# Side-chain swaps in a minibinder against lactoylglutathione lyase

The target is lactoylglutathione lyase from Bacteroidota.

Target sequence: MNIKLQSITPNLMVENIDETIAYYEDVFGFTLLRTVPDKGDLDWAMMKRNEVILMFQTKRSLASEIPALQSRKPGSGTTLYIKMKGVQKLFEEIESKTEIVAELEHTFYDTKEFSVMDLNGYVITFAEDMEE

Starting minibinder: SPMEELEGKELESVKYRPNGRPPMVHVFYREIGSDGRLKFILFRFESREEAERFVEEVEREIERQRQ

Computed backbone of the complex, before any changes:
Amino acid sequence: MNIKLQSITPNLMVENIDETIAYYEDVFGFTLLRTVPDKGDLDWAMMKRNEVILMFQTKRSLASEIPALQSRKPGSGTTLYIKMKGVQKLFEEIESKTEIVAELEHTFYDTKEFSVMDLNGYVITFAEDMEE
Amino acid sequence: SPMEELEGKELESVKYRPNGRPPMVHVFYREIGSDGRLKFILFRFESREEAERFVEEVEREIERQRQ
Repeated sequence: MNIKLQSITPNLMVENIDETIAYYEDVFGFTLLRTVPDKGDLDWAMMKRNEVILMFQTKRSLASEIPALQSRKPGSGTTLYIKMKGVQKLFEEIESKTEIVAELEHTFYDTKEFSVMDLNGYVITFAEDMEE
Repeated sequence: SPMEELEGKELESVKYRPNGRPPMVHVFYREIGSDGRLKFILFRFESREEAERFVEEVEREIERQRQ
């Protein structure tokens, strides 16, 4: 059997899981799939929209599992690039709900894209290929 | 005003991003009569001073509601 990678799912360090869930549901339309623990003070959550899956974990929980992360802060060092359809409509729906850090533009390589910064400081670019 | 948009809401927490452009504050709350789902409103301010004053007002209201 050959080695085959099947998927990648970012696990983002966050301050508060409940607030992150509320934000990603209301701004980006993600749906909550699972949390750990099931109830009470949450350490981790998994959310999905269509084929895109994200995970979120508190710094405390992450640092207990991976001590090297003790000195890291949420929102730094990584950005996300999400390919999608309907980027104009998404921009119009969410621009009043989040921090836009790059306005919607049509690029010279024929995409439409914009970027936001989420409540934890992560920059997310939503991009649509504009095929002829 | 910003505080007026929060009238009638059960306030849970406030998150301030000091380095936002512009300065901005997220206020998390629950609607009366809902399933208790957490929601939020984003407020933008012309200055950090205005944002910080608003944060203090929200924190006082959260504390008042908990009494």

Every verdict on binding comes from a prediction, with structures and outcomes alike computed rather than measured.

## Step 1: F28N

The starting design is our first baseline. Its Phe28, on the second strand, rests against target Glu19 and here becomes asparagine. The variant is predicted to bind far more weakly and has no reliable pose. A small polar amide may be a poor neighbour for the aliphatic stem of that glutamate.

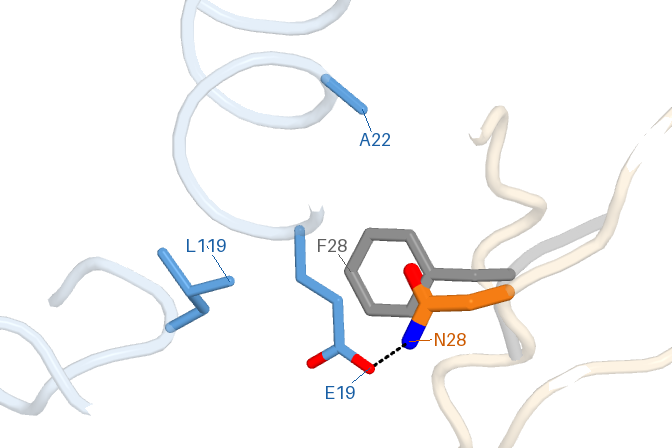
F28N beside target Glu19, Ala22 and Leu119, with the old side chain gray, the new one orange and target residues blue. In every panel, a dashed line is a polar contact in that particular model; the text follows the consensus of the predictions, so the two can differ.

## Step 2: F28R/L42Y

Arginine replaces binder Phe28 beside target Glu19, and tyrosine replaces third-strand Leu42, which lies against target Lys97 and Thr98. The pair comes out far behind in the prediction. Without a dependable pose, we cannot tell whether the added charge, the bulkier ring or both are responsible.

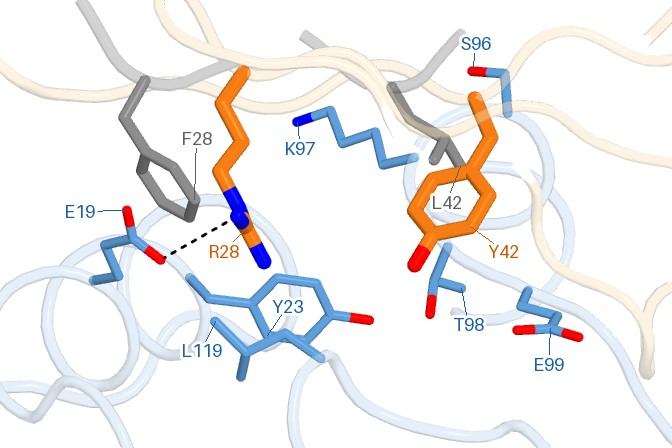
F28R/L42Y with target Glu19, Tyr23, Ser96 through Glu99, and Leu119.

## Step 3: F28N/F40G

The asparagine swap beside target Glu19 returns, together with glycine for binder Phe40, whose ring covers target Tyr23, Asp26 and Val27. This is expected to reduce affinity sharply, and the binder's placement becomes uncertain. F28N is very costly by itself, so the price of the glycine stays hidden.

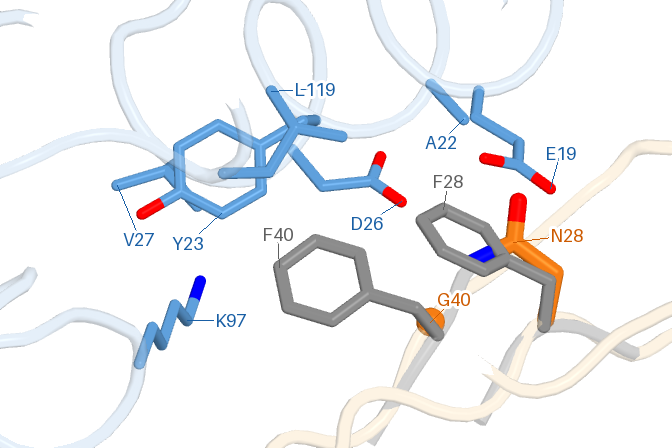
F28N/F40G laid onto the baseline pose, with target residues including Glu19, Tyr23, Asp26 and Val27.

## Step 4: H26K/R37S

Binder His26, which leans on target Tyr23, becomes lysine, while loop residue Arg37, salt-bridged to target Glu25, becomes serine. The modelled complex scores far below the baseline, with no trustworthy geometry. Serine cannot keep the ion pair and lysine lacks a flat ring, so either could contribute.

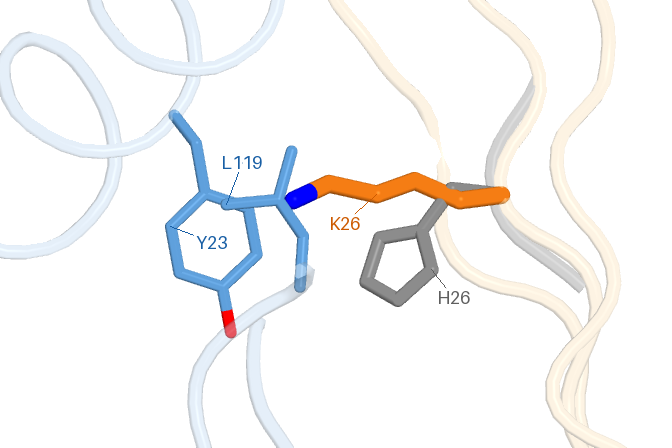
H26K laid onto the baseline pose, near target Tyr23 and Leu119.

## Step 5: R21K

Arg21 sits in a binder loop and only grazes target Glu99. With lysine there, predicted binding is essentially unchanged, and the baseline stays. The lysine is just as marginal a contact, which probably explains why exchanging one cation for another matters so little.

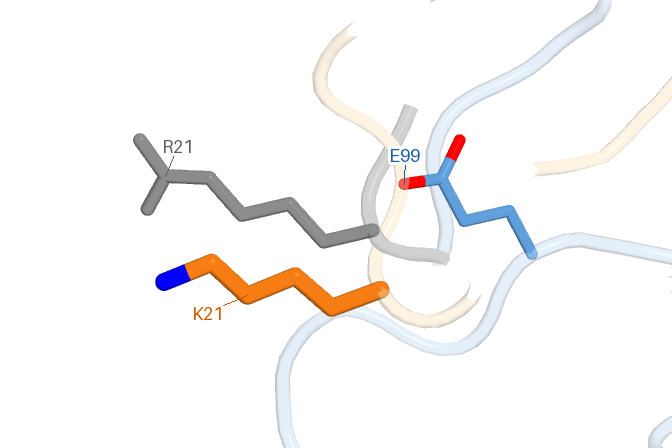
R21K next to target Glu99.

## Step 6: R17N

Asparagine replaces Arg17 on the binder's first strand. The arginine pairs with target Glu99, touches Met117 and hydrogen-bonds to the backbone of Asp118 and Leu119. The prediction comes out about level, and the swap is not kept. Asn17 makes only a hydrogen bond to Glu99, suggesting that the arginine's network is worth less than it looks.

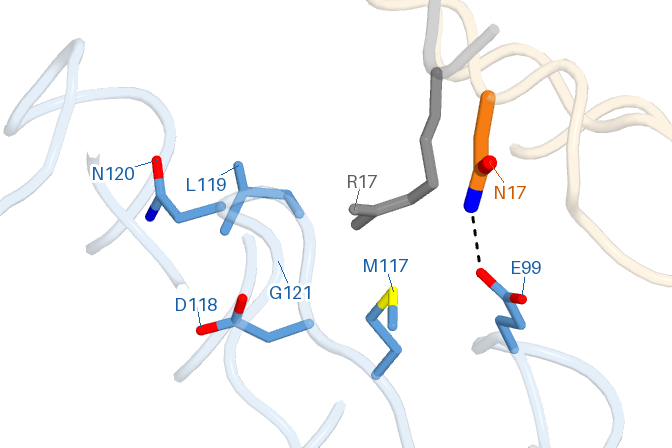
R17N with target Glu99 and Met117 through Gly121.

## Step 7: M24K/L38V

Second-strand Met24, in contact with target Glu99, becomes lysine, and binder loop residue Leu38, lying over target Asp18 and Glu19, becomes valine. The design is predicted to bind more weakly. No convincing pose emerges, so there is no evidence that the lysine finds Glu99. Valine's shorter reach may matter, but the effects cannot be separated.

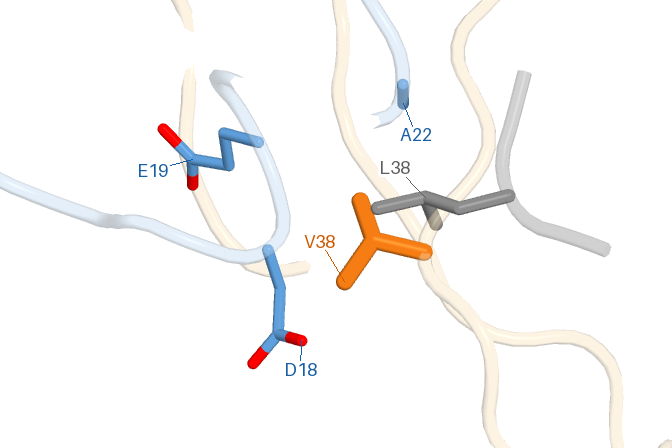
L38V facing target Asp18, Glu19 and Ala22.

## Step 8: R21Y/F28I

Tyrosine takes the place of binder Arg21, at the fringe of target Glu99, and isoleucine that of Phe28, against target Glu19. This combination falls behind in the prediction. Its contacts are too uncertain to read, though a branched side chain at 28 or a ring in the loop could fit awkwardly.

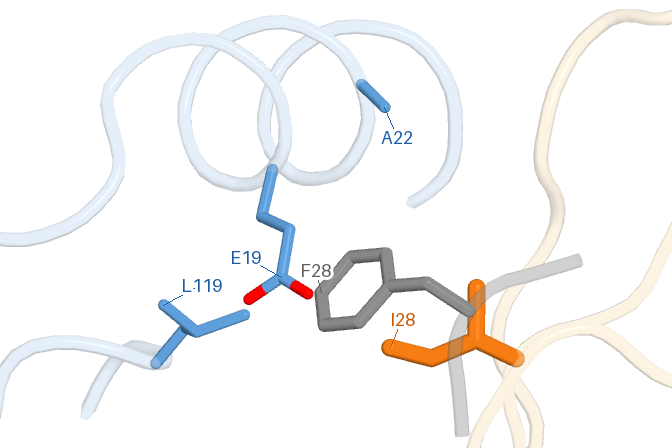
F28I near target Glu19, Ala22 and Leu119.

## Step 9: R17K

Binder Arg17, which spans target Glu99 and the Met117 to Leu119 stretch, now becomes lysine. The model scores about the same as the baseline, which is retained. Lys17 keeps the Glu99 salt bridge and the bond to the Asp118 backbone. As with asparagine, the position appears to tolerate a simpler polar group.

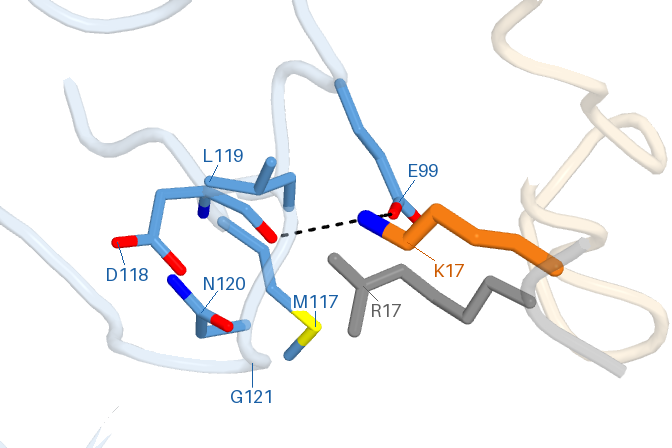
R17K alongside target Glu99 and Met117 through Gly121.

## Step 10: F28I/L42D

Isoleucine again replaces binder Phe28 at target Glu19, while Leu42, against target Lys97 and Thr98, becomes aspartate. Much weaker binding is predicted, and the binder finds no settled placement. Burying a carboxylate where leucine sat could be expensive even near a lysine, although this pair does not isolate that effect.

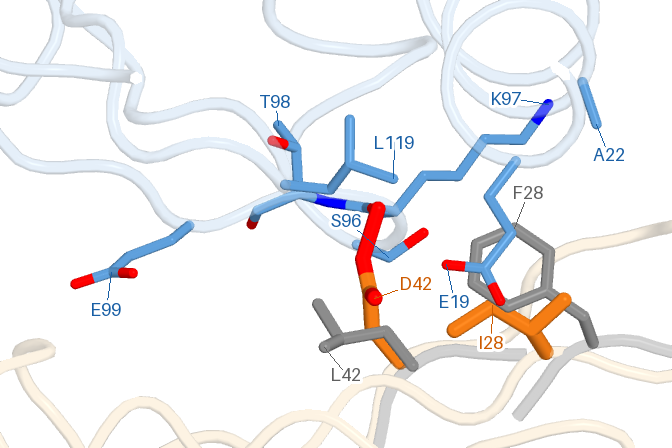
F28I/L42D with target residues including Glu19, Lys97 and Thr98.

## Step 11: R17K/G20A

Lysine replaces binder Arg17, the salt-bridge partner of target Glu99, and alanine replaces loop residue Gly20, which hardly reaches that glutamate. The pair is predicted to bind more tightly and becomes the baseline.

Ala20 now rests on Glu99, while Lys17 holds the salt bridge and bonds to the target backbone at Met117 and Asp118. Since R17K alone is neutral, the alanine seems to make the difference in this setting, perhaps through its methyl contact or a stiffer loop.

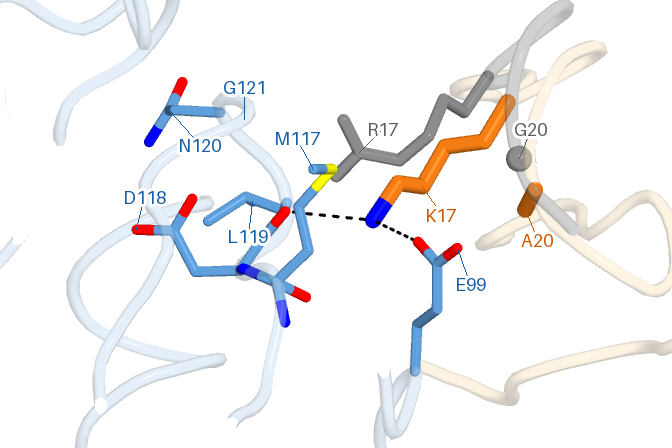
R17K/G20A with target Glu99 and Met117 through Gly121.

## Step 12: A20G/F28A

Binder Ala20, on target Glu99, reverts to glycine, and Phe28, on target Glu19, is trimmed to alanine. Expected affinity barely moves, and the baseline keeps Ala20 and Phe28.

Neither new residue holds a steady contact. Binder Lys17 also loses its backbone bonds and His26 leaves target Tyr23, but binder Leu38, Lys39 and Phe40 pick up target Ala22, Asp26 and Glu19, respectively. That rearrangement may compensate, so neither the methyl nor the ring is indispensable.

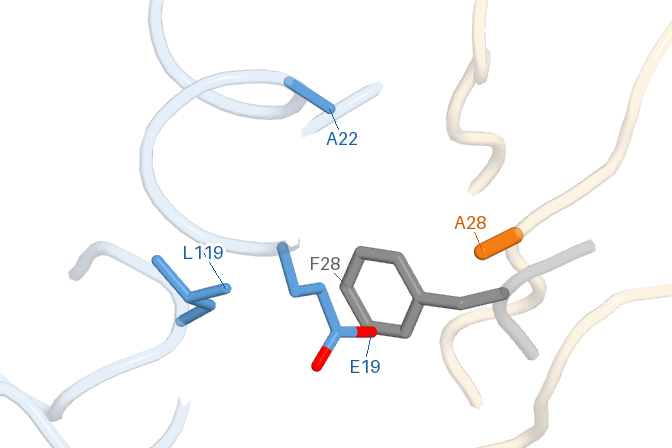
F28A beside target Glu19, Ala22 and Leu119.

## Step 13: M24Y/F28R

Along the binder's second strand, Met24 at target Glu99 becomes tyrosine and Phe28 at target Glu19 becomes arginine. The prediction puts this variant far behind, without a credible pose. Both designs carrying Arg28 fare badly despite the nearby acid, but each includes another swap that could be responsible.

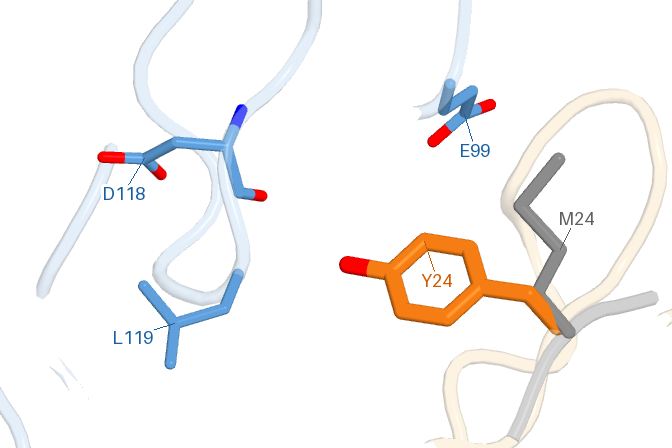
M24Y laid onto the baseline pose, with target Glu99, Asp118 and Leu119.

## Step 14: F28H/L38W

Binder Phe28 and Leu38 both touch target Glu19, with the leucine also reaching Asp18. Swapping them for histidine and tryptophan is expected to reduce affinity greatly. The pose is unresolved, so it is only an inference that a more polar ring, a bulky indole or both disturb the fit to this helix.

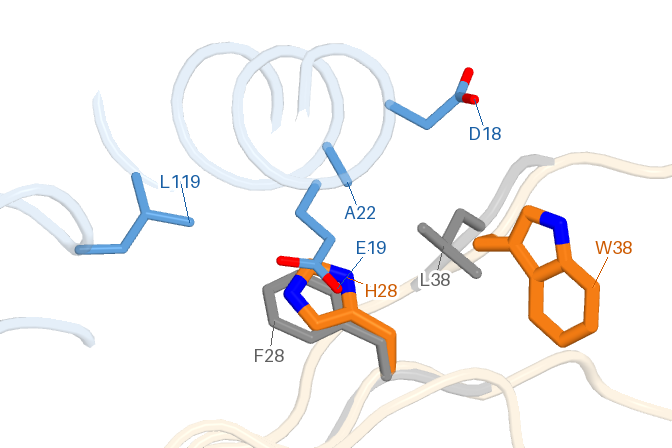
F28H/L38W laid onto the baseline pose, with target Asp18, Glu19, Ala22 and Leu119.

## Step 15: H26R

His26, the second-strand residue against target Tyr23, becomes arginine. This single swap scores above the baseline in the prediction and is carried forward.

Arg26 preserves the Tyr23 contact and adds a hydrogen bond to the backbone of target Lys97. Its length and guanidinium group probably let it serve both sites. The gain survives some changes elsewhere: binder Met24 shifts from target Glu99 to Thr98, Lys17 releases target Met117, and Phe40 loses target Val27.

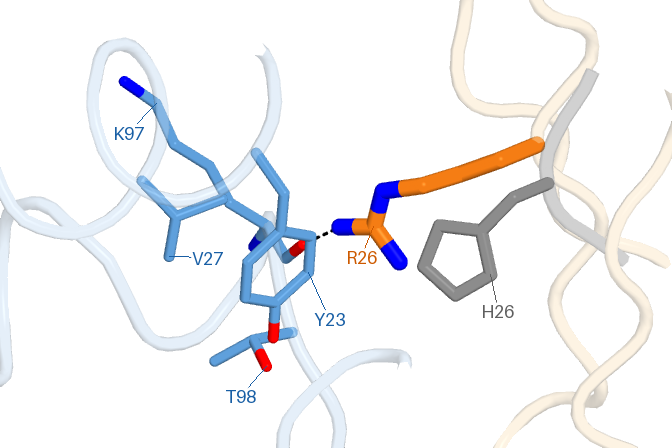
H26R among target Tyr23, Val27, Lys97 and Thr98.

## Step 16: K15N/R44S

First-strand Lys15, salt-bridged to target Glu19, becomes asparagine. Third-strand Arg44, which touches target Ser96 and bonds to its backbone, becomes serine. The result is predicted to bind more weakly and is set aside. Neither replacement keeps a steady contact, and binder Lys17 loses its bridge to target Glu99. The shorter, neutral side chains probably cannot reach their partners.

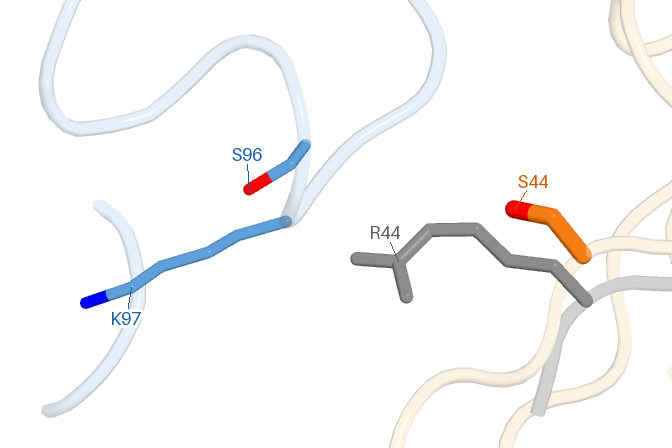
R44S near target Ser96 and Lys97.

## Step 17: K15R/F40H

Arginine replaces binder Lys15 opposite target Glu19, and histidine replaces Phe40, which now lies on target Ala22, Tyr23 and Asp26. Together they are expected to enhance affinity, and both enter the baseline.

Arg15 maintains the salt bridge. His40 keeps the ring's contacts and adds a hydrogen bond to the Ala22 backbone. Binder Leu38 gains target Ala22, Leu42 gains target Thr98, and Met24 moves back to target Glu99. A ring that can also donate a hydrogen bond plausibly suits this partly polar helix, though the credit cannot be divided between the swaps.

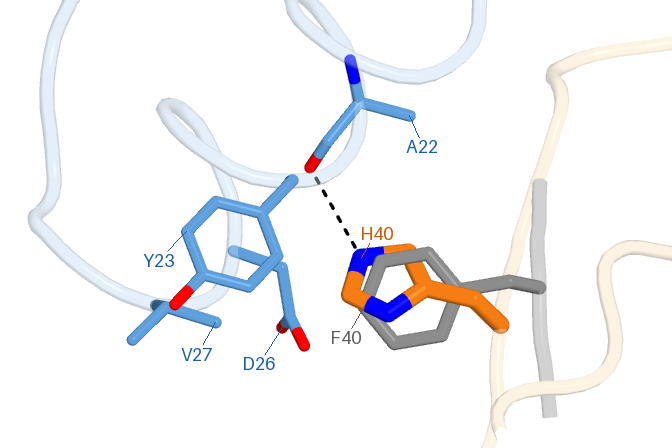
F40H against target Ala22, Tyr23, Asp26 and Val27.

## Step 18: L38M/L42V

Binder Leu38, over target Asp18, Glu19 and Ala22, becomes methionine, and Leu42, on target Lys97 and Thr98, becomes valine. The variant comes out behind in the prediction, so both leucines stay.

Met38 keeps the same partners, but Val42 only brushes target Ser96 and Lys97. Binder Arg44 also loses its bond to the target's Glu95 backbone and its packing against Ser96. New contacts, including a salt bridge from binder Arg30 to target Asp18, do not make up the difference. The geometry points toward the shorter valine, although it is never tested alone.

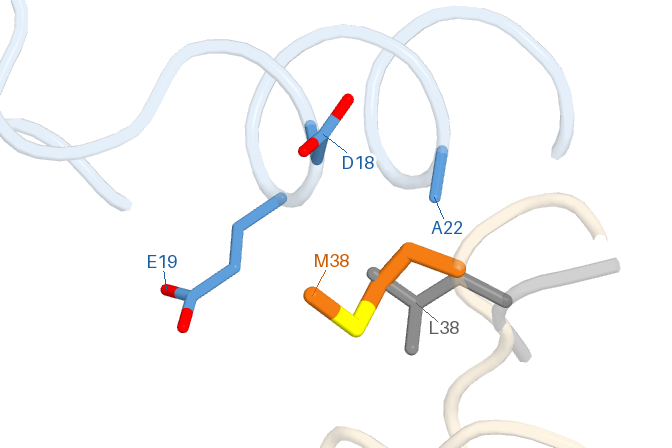
L38M over target Asp18, Glu19 and Ala22.

## The best design and what the target wants

The highest-ranked variant is that of step 17. It carries K15R/R17K/G20A/H26R/F40H and is predicted to bind far more tightly than the start, with a confidently modelled interface.

Final minibinder: SPMEELEGKELESVRYKPNARPPMVRVFYREIGSDGRLKHILFRFESREEAERFVEEVEREIERQRQ

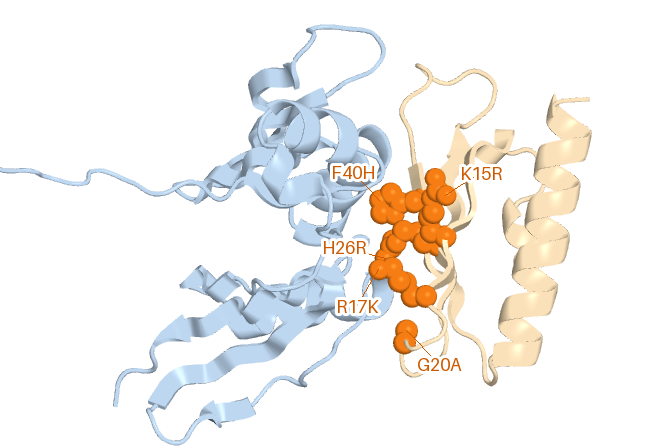
The final complex, with the target pale blue, the binder pale orange and side chains that differ from the start as orange spheres.

The predictions favor a binder that meets the target's acidic Asp18 to Val27 helix with both cations and packing groups. Binder Ser13 and Arg15 engage target Glu19, Arg37 pairs with target Glu25, and Phe28, Leu38 and His40 cover the helix face. Histidine at 40 is favored in company with Arg15.

Across the site, target Glu95 to Glu99 offers backbone groups to long hydrogen-bond donors. Arginine at binder position 26 has the clearest support, linking target Tyr23 to the Lys97 backbone. Binder Arg44 bonds to the same stretch, while the nonpolar Ala20, Met24 and Leu42 lie against it. Binder position 17 accepts arginine, lysine or asparagine, and position 21 either arginine or lysine.

The predictions argue most directly against asparagine at 28. Phenylalanine is the safer choice there, with alanine tolerated in one rearranged interface. On the weaker evidence of paired swaps, they also discourage replacing Met24, Leu38 or Leu42, putting lysine at 26 or glycine at 40, and shortening the cations at 15, 37 and 44 to small neutral residues.